The target was a bacterial plasmid stabilization protein, or possibly one domain of it. Its site was a largely helical surface, with aliphatic side chains set among acidic and basic ones, and the binder was an antibody Fv.

Target sequence: MTRRTRRATKDLEQLPDVLLAKAEALIERLQTEPALGKKLKGRLEGKRSLRLGRTHRIIYCVDPLVVLTIVPRKDAYR

Starting design: VH: QVQLVQSGAEVKKPGASVKVSCKAFGYTFTDFDIHWVRQAPGQGLEWVGWIDPADGETNYAQKFQGRVTMTRDTSISTAYMELSRLRSDDTAVYYCARASKLLKRFAIWGQGTMVTVSS VL: DIQMTQSPSSVSASVGDRVTIACRASESVSDKLNWYQQRPGKAPQLLIYAADLLKSGVPSRFSGSGSGTDFTLTINSLQPEDFATYYCQQGYSGRWTFGGGTKLEIK

The predicted pose of the binder on its target:
Amino acid sequence: MTRRTRRATKDLEQLPDVLLAKAEALIERLQTEPALGKKLKGRLEGKRSLRLGRTHRIIYCVDPLVVLTIVPRKDAYR
Amino acid sequence: QVQLVQSGAEVKKPGASVKVSCKAFGYTFTDFDIHWVRQAPGQGLEWVGWIDPADGETNYAQKFQGRVTMTRDTSISTAYMELSRLRSDDTAVYYCARASKLLKRFAIWGQGTMVTVSS
Amino acid sequence: DIQMTQSPSSVSASVGDRVTIACRASESVSDKLNWYQQRPGKAPQLLIYAADLLKSGVPSRFSGSGSGTDFTLTINSLQPEDFATYYCQQGYSGRWTFGGGTKLEIK
Repeated sequence: MTRRTRRATKDLEQLPDVLLAKAEALIERLQTEPALGKKLKGRLEGKRSLRLGRTHRIIYCVDPLVVLTIVPRKDAYR
Repeated sequence: QVQLVQSGAEVKKPGASVKVSCKAFGYTFTDFDIHWVRQAPGQGLEWVGWIDPADGETNYAQKFQGRVTMTRDTSISTAYMELSRLRSDDTAVYYCARASKLLKRFAIWGQGTMVTVSS
Repeated sequence: DIQMTQSPSSVSASVGDRVTIACRASESVSDKLNWYQQRPGKAPQLLIYAADLLKSGVPSRFSGSGSGTDFTLTINSLQPEDFATYYCQQGYSGRWTFGGGTKLEIK
């Protein structure tokens, strides 16, 4: 099971059911496809962003593989 | 509104079987697991097992192996738990509860179904 | 299966008291430990997930701690609505288990 921060666990708890189900599938895929999300740049260097539906992003790192947070799309690069 | 609605109370004799239903409303039935938890009068909560409605995969508590069968009918968004060879200590309220594979906790519960086993 | 042992099995307390309830797992469950409140005649309700995170809408007087095998639920400044039975539950293994419960009674 892919590791998640406490922040990510709290974010998942607050998601609507449709997004939670999609997040479950995507996070499971990261075990075999850790490069699935786009590399981030600047102050977010070393992190990746994966689309979660139309409204959210999953932010994670790959070495080690850890889901860091799930945020609204508008907040993903702040 | 997300909701689980269970079938009504049952009275059974020892040796019979009971089948309790749990109908899901307000979400995509196949996206989340359904767990069954029972509670004998005055006693604690006891986990019985789960079913994944998408493919029908199940996992049962060791205590119930061989006596419990969990099924579902995705066309009516309903999960079932059948318990066979009933005995008096199976008298309990049986709950269904929804869980995600990811968060591993029960935020949504059915109202419970009382099953009474008596001679 | 992973056995969950709660202590005490019951406790008498007064409004305003602080109460601590323990839960011990027979083997590590990491942080996959949840706490539930159950009032008589009602289905259980989730209070705490992932050992120490409060479910939305749960009062801040509830807190959880621990990881691995030893966990606690703490209720600060008990209110009348807190008199109920409390259960821990592990979701680490493929077969989930509950503690035996702790009944919190008014003194």

All structures and binding effects described here were inferred by computation, and none was measured. Numbering runs sequentially along each chain. Binder residues are marked VH or VL, and residues without a chain label belong to the target. Each candidate was made from, and compared with, the best design up to that point, called the parent sequence.

In the starting model, CDR-H3 placed VH L103 against target L12, E13 and L20, and VH L102 against R4 and E24. From CDR-H1, VH F32 rested on D17 and L20. Salt bridges joined VH R98 to D17, both VH R105 and VL K55 to E13, and VL D52 to R6.

The first candidate, VH E57N, was predicted to outperform the starting design and became the parent sequence. This CDR-H2 position made no lasting contact with the target as either glutamate or asparagine. The mutation removed a negative charge, but the contacts did not explain the gain.

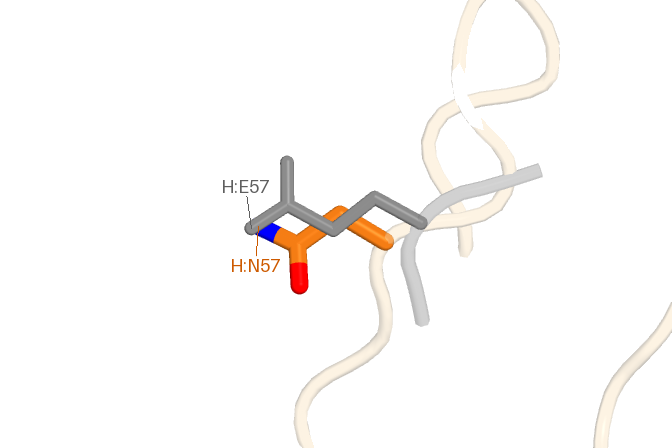
VH E57N is shown with the old side chain in gray and the new one in orange; target residues, blue in other close-ups, are too distant to appear. Each close-up shows one of several predicted models, with close polar atoms joined by dashes; the discussion ignores those that don't recur across predictions.

The modelled interaction between the target and the VH D31F + VH F32Y variant suffered greatly. In the parent sequence, VH D31 lay against A21 and VH F32 against D17 and L20, whereas the candidate could not be placed reliably. A new ring beside an added hydroxyl may have crowded CDR-H1 against the helix.

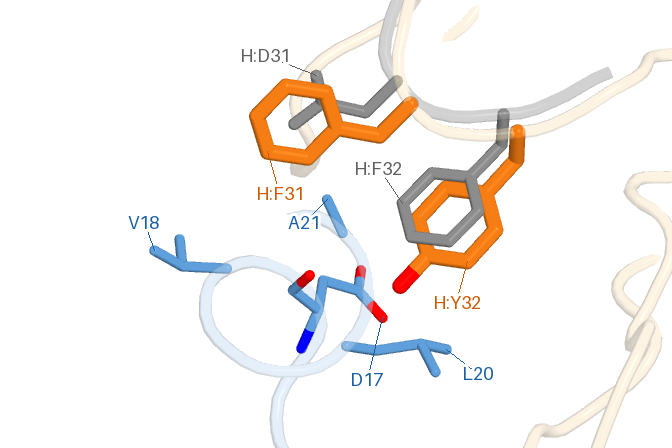
VH D31F + VH F32Y is overlaid on the parent pose beside target D17, V18, L20 and A21.

Predicted affinity for VH F32I + VH R98D + VL Y49F went down sharply, and no dependable binding mode emerged. VH R98 had paired with D17, so aspartate would have set two acids face to face. That was a plausible cause, although the candidate also lost the ring on L20 and the hydroxyl of the framework tyrosine lying on T9 and E13.

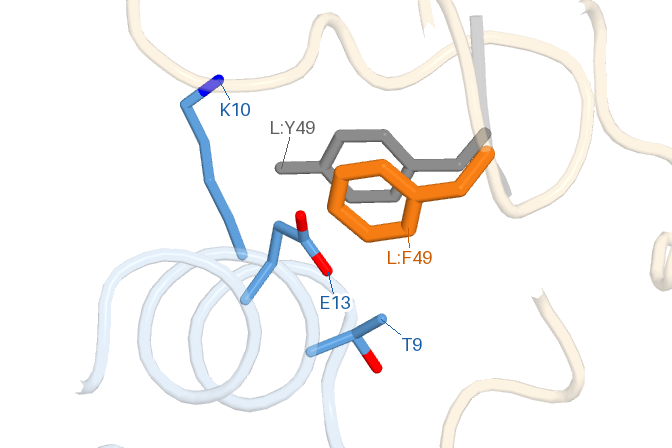
VL Y49F is shown with target T9, K10 and E13.

Judged against the parent sequence, VH L102V + VL L53F conferred much weaker predicted binding. In the parent model, VH L102 had made backbone hydrogen bonds with R4 and E24 and leaned on E24 and I27, while VL L53 in CDR-L2 touched R6. The new contacts were uncertain. Valine may have fallen short of I27, or phenylalanine may have been too bulky beside R6.

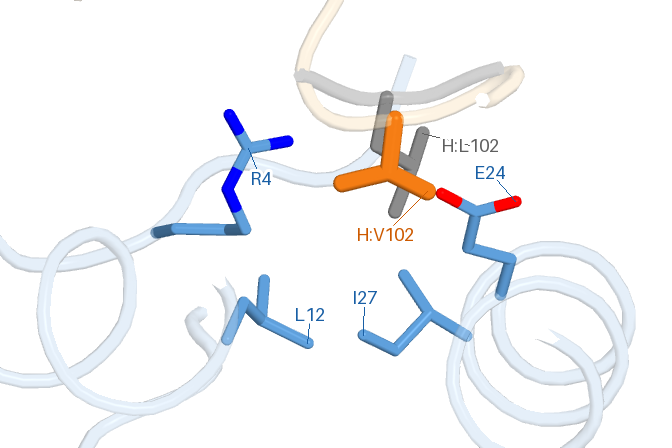
VH L102V is shown among target R4, L12, E24 and I27.

The pair VH L103T + VL Y49W was computed to underperform the parent sequence by a wide margin, with no well-defined complex. Threonine would have offered a short, polar side chain to L12 and L20, where leucine had supplied a hydrocarbon surface. Tryptophan would have needed more room than tyrosine against T9 and E13, and either change could have been responsible.

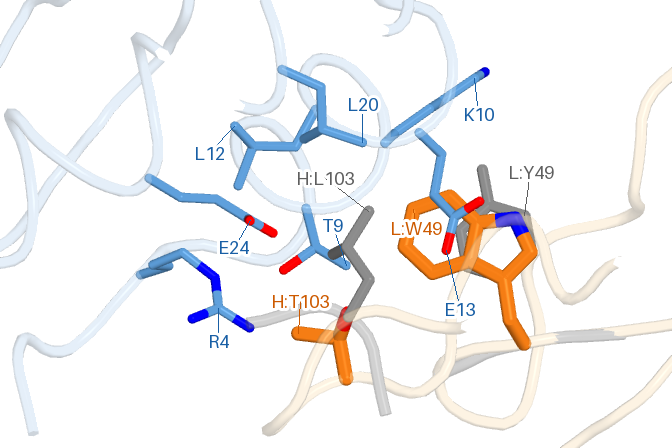
VH L103T + VL Y49W is overlaid on the parent pose near target T9, L12, E13 and L20.

With VH L103H + VL D52I, the predicted interaction deteriorated severely. The model gave no trustworthy arrangement, but two kinds of recognition had been altered. A polar imidazole replaced the leucine facing L12 and L20, and isoleucine removed the CDR-L2 carboxylate that had paired with R6.

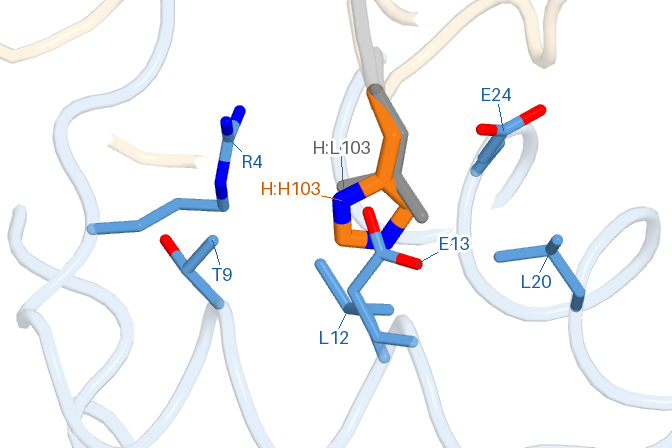
VH L103H is overlaid on the parent pose near target L12, E13, L20 and E24.

Computed affinity for VH F32L + VH S100R fell steeply. In the parent sequence, the small hydroxyl side chain of VH S100 in CDR-H3 had formed a hydrogen bond with E24. Arginine could in principle have paired with that acid, but no stable placement was predicted. Its length may not have fitted, or losing the aromatic face on D17 and L20 may have been too costly.

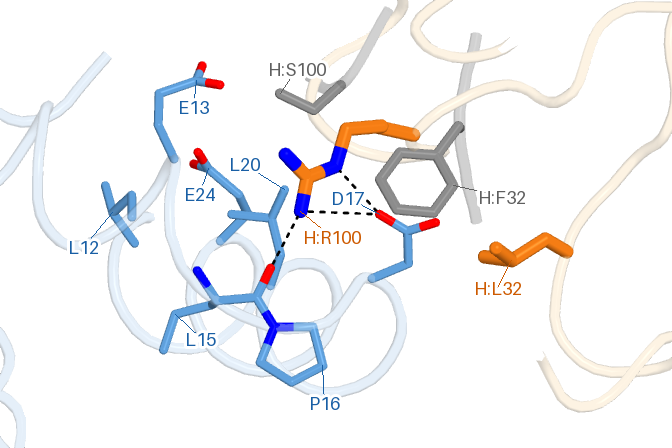
VH F32L + VH S100R is shown with target E13, D17, L20 and E24.

Relative to the parent sequence, VH F32H + VH L103F + VL Y49S conferred greatly diminished binding in the model, and its geometry remained unresolved. Both VH residues that met L20 had changed, one becoming more polar and the other larger. Serine also took away the ring covering T9 and E13, so the loss could not be assigned to one mutation.

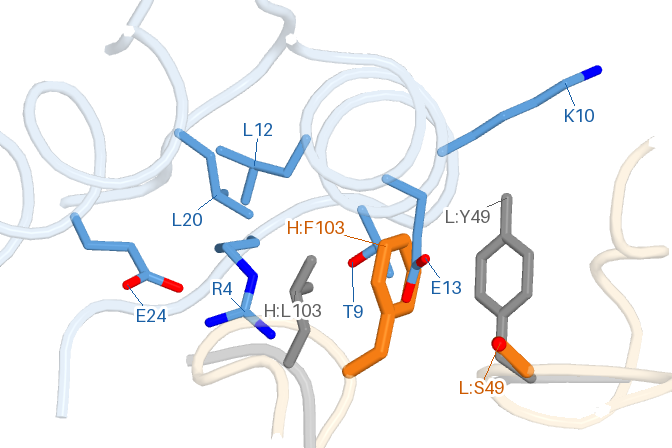
VH L103F + VL Y49S is overlaid on the parent pose near target T9, L12, E13 and L20.

The combination VH L103I + VL Y49F was predicted to underperform the parent sequence. Phenylalanine kept the contacts with T9 and E13, while isoleucine kept L12 and E13 but lost L20. Target R6 gained a salt bridge with VL D31 and a backbone hydrogen bond with VL A50, evidently without compensating. The missing L20 contact suggested that branching mattered as well as hydrophobicity, though the tyrosine hydroxyl may also have counted.

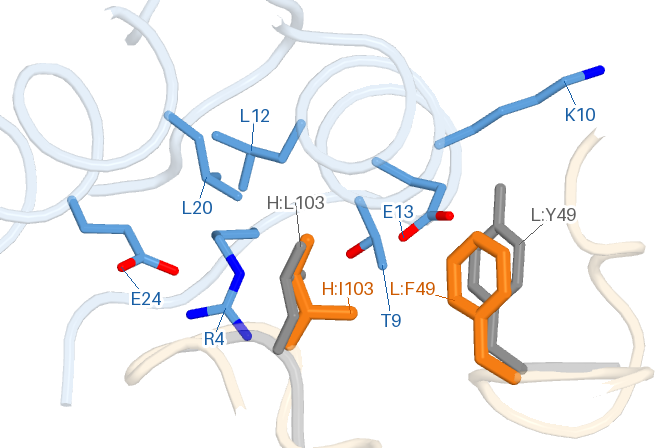
VH L103I + VL Y49F is shown with target T9, L12, E13 and L20.

The computed interaction between the target and VL Y49H + VL D52S suffered. Histidine retained E13 but lost T9, and serine reduced the salt bridge with R6 to a hydrogen bond. VL D31 and VL A50 again engaged R6, while VH L102 lost touch with I27. The added polar contacts apparently did not make up for the lost packing and the original ion pair.

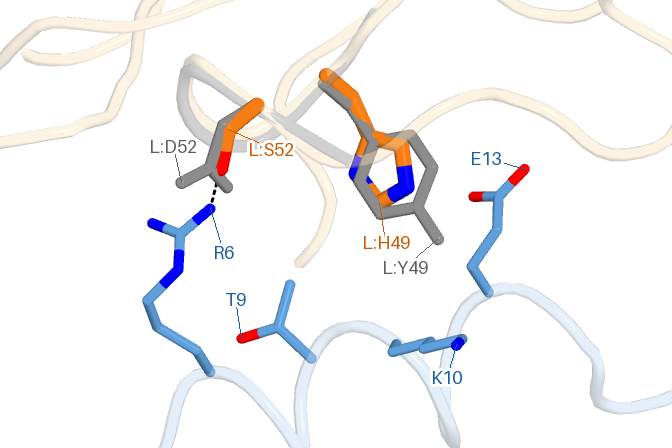
VL Y49H + VL D52S is shown with target R6, T9, K10 and E13.

Predicted affinity for VH S100D dropped far below that of the parent sequence. Here a single mutation was enough to leave the complex undefined. Serine had been hydrogen-bonded to E24, whereas ionized aspartate could not donate such a bond and would probably have repelled the glutamate.

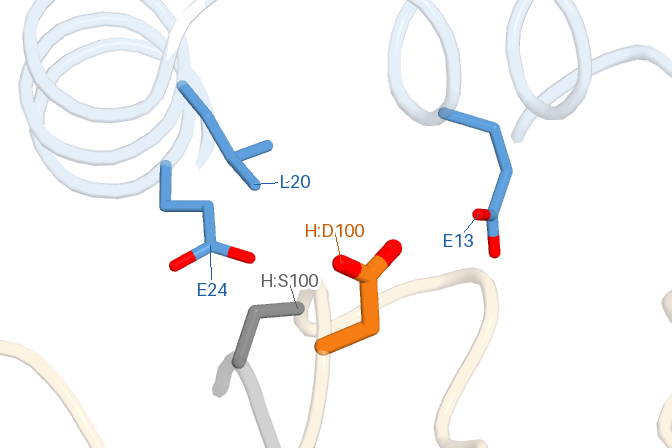
VH S100D is overlaid on the parent pose beside target E13, L20 and E24.

Compared with the parent sequence, VH R98Y + VL Y49H gave much poorer predicted binding, with no reliable contacts to inspect. Tyrosine could not reproduce the charge pairing with D17, and histidine altered the ring on T9 and E13. Since VL Y49H had appeared earlier in a less damaging pair, suspicion fell on the missing arginine, without proof.

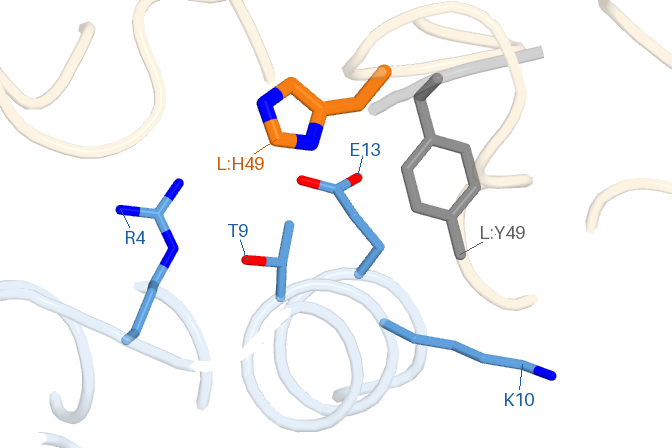
VL Y49H is shown with target R4, T9, K10 and E13.

The CDR-H3 pair VH L102M + VH K104R was predicted to outperform the parent sequence, and both mutations were carried forward. Methionine kept the packing on E24 and I27 and extended it to M1 and R4, although only the backbone hydrogen bond with E24 remained. VH R104 grazed M1, where lysine had made no lasting contact. A longer, flexible nonpolar side chain seemed to suit this patch, but the two mutations were not tested separately.

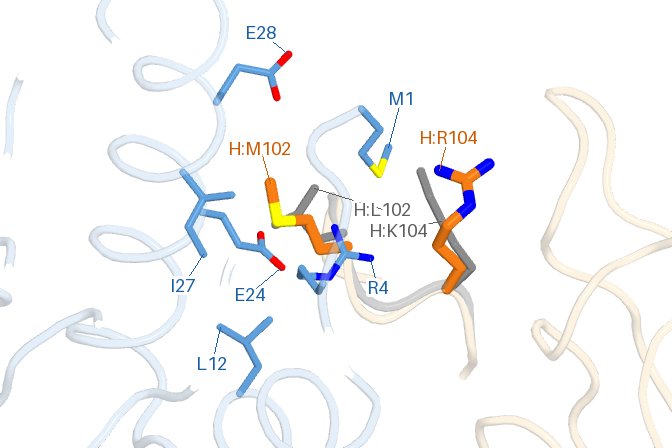
VH L102M + VH K104R is shown with target M1, R4, L12, E24, I27 and E28.

The modelled interaction with the VH M102R variant suffered heavily, and the binder had no assured position on the target. Methionine had lain against M1, R4, E24 and I27. Arginine was also long and flexible, but it would have brought a positive charge close to R4 and into partly nonpolar surroundings.

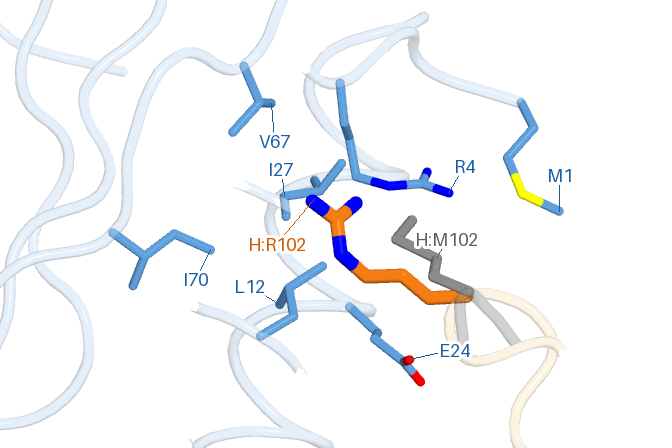
VH M102R is overlaid on the parent pose near target M1, R4, L12, E24 and I27.

Expected affinity for VL D31F + VL A50Y went down by a large amount. VL D31 in CDR-L1 had only brushed R6, and VL A50 in CDR-L2 had lightly touched R6 and T9. No convincing complex was obtained with the two aromatic rings. Light contact may therefore have been a poor guide to the room available.

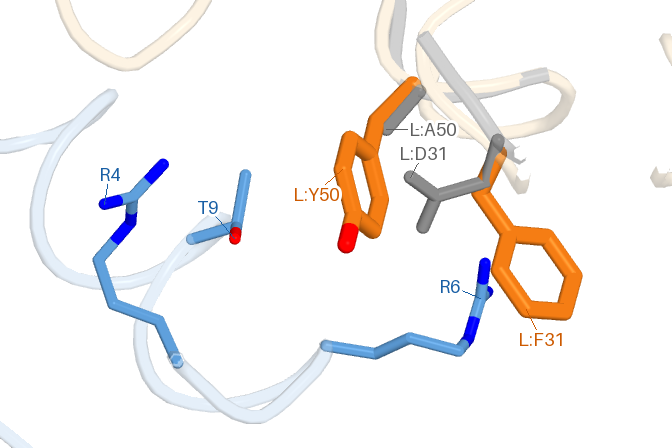
VL D31F + VL A50Y is overlaid on the parent pose beside target R4, R6 and T9.

Judged against the parent sequence, VH M102E + VL Y49R conferred far weaker computed binding and left the orientation uncertain. Glutamate would have replaced methionine with a negative charge beside E24 and the nonpolar I27. Arginine might have paired with E13, on which the tyrosine had rested, but any such attraction did not rescue the candidate.

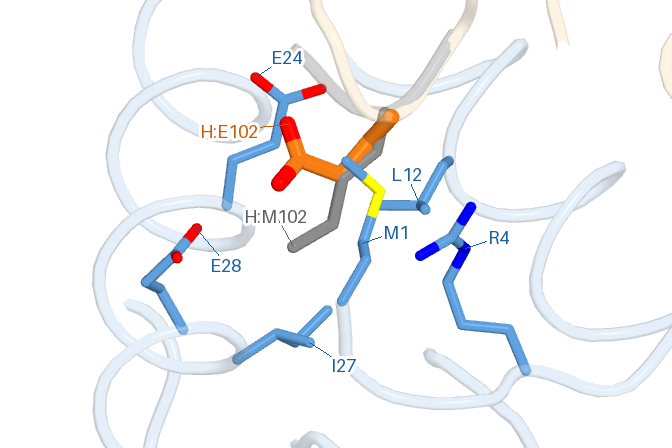
VH M102E is overlaid on the parent pose near target M1, R4, E24, I27 and E28.

The mutations VH D55N + VL K32E were computed to outperform the parent sequence and were both retained. In CDR-L1, VL K32 had held a positive charge near R4, and glutamate turned that opposition into a salt bridge, although VH M102 lost its packing on R4. VH position 55, in CDR-H2, had no persistent contact before or after. The charge reversal offered the clearer explanation, though it was not isolated.

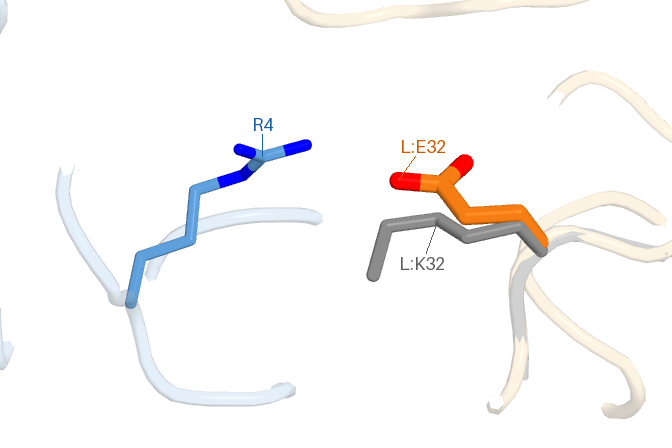
VL K32E is shown beside target R4.

The predicted interaction benefited from VH D52K + VH N57E + VH A99S, and all three were kept, returning VH position 57 to its starting glutamate. Neither the two CDR-H2 positions nor VH position 99 in CDR-H3 held a steady target contact in either form. Elsewhere, VH K101 gained packing and a salt bridge with E28, while VH M102 gave up contact with E28 and regained R4. An indirect adjustment of CDR-H3 was plausible, but its cause could not be singled out.

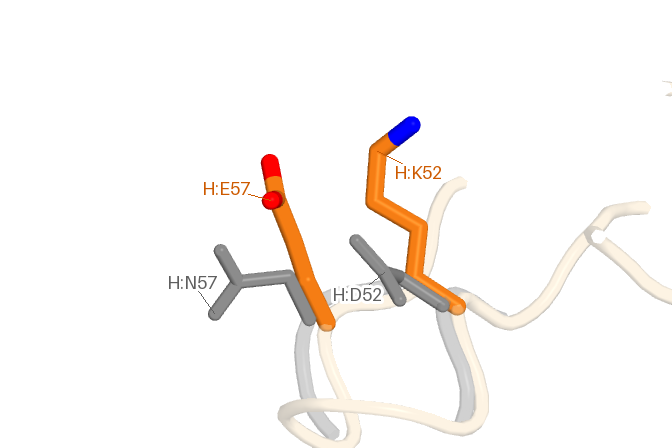
VH D52K + VH N57E is shown, with no target residue near enough to be drawn.

This candidate was the best overall, with a confidently modelled interface and far better predicted binding than the starting design. It differed from the start by VH D52K + VH D55N + VH A99S + VH L102M + VH K104R + VL K32E.

Final design: VH: QVQLVQSGAEVKKPGASVKVSCKAFGYTFTDFDIHWVRQAPGQGLEWVGWIKPANGETNYAQKFQGRVTMTRDTSISTAYMELSRLRSDDTAVYYCARSSKMLRRFAIWGQGTMVTVSS VL: DIQMTQSPSSVSASVGDRVTIACRASESVSDELNWYQQRPGKAPQLLIYAADLLKSGVPSRFSGSGSGTDFTLTINSLQPEDFATYYCQQGYSGRWTFGGGTKLEIK

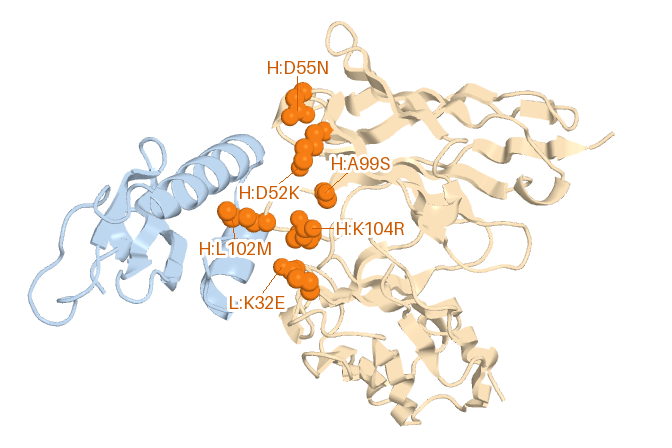
The whole final complex is shown with the target in pale blue, the binder in pale orange and the side chains that differ from the start as orange spheres.

For this target, the predictions favored a closely fitted nonpolar center: VH L103 on L12 and L20, VH F32 on D17 and L20, and a flexible methionine at VH position 102 reaching M1, L12 and I27. Beside it, VL Y49 covered T9 and E13, and VL L53 lay along R6, T9 and K10. Most of these preferences rested on combined mutations, so their individual weights remained uncertain.

Around that center, the models favored complementary polar groups, with VH R98, VH R105 and VH K101 meeting D17, E13 and E28 respectively, the small donor VH S100 meeting E24, and VL D52 meeting R6. An acid also appeared preferable to lysine at VL position 32, although its bridge to R4 was not among the final contacts. The clearest things to avoid were an acid at VH position 100 and a charged side chain at VH position 102. Candidates that reshaped VH L103, removed the partners of D17 or R6, or added aromatic bulk at the rim were also predicted to bind less well.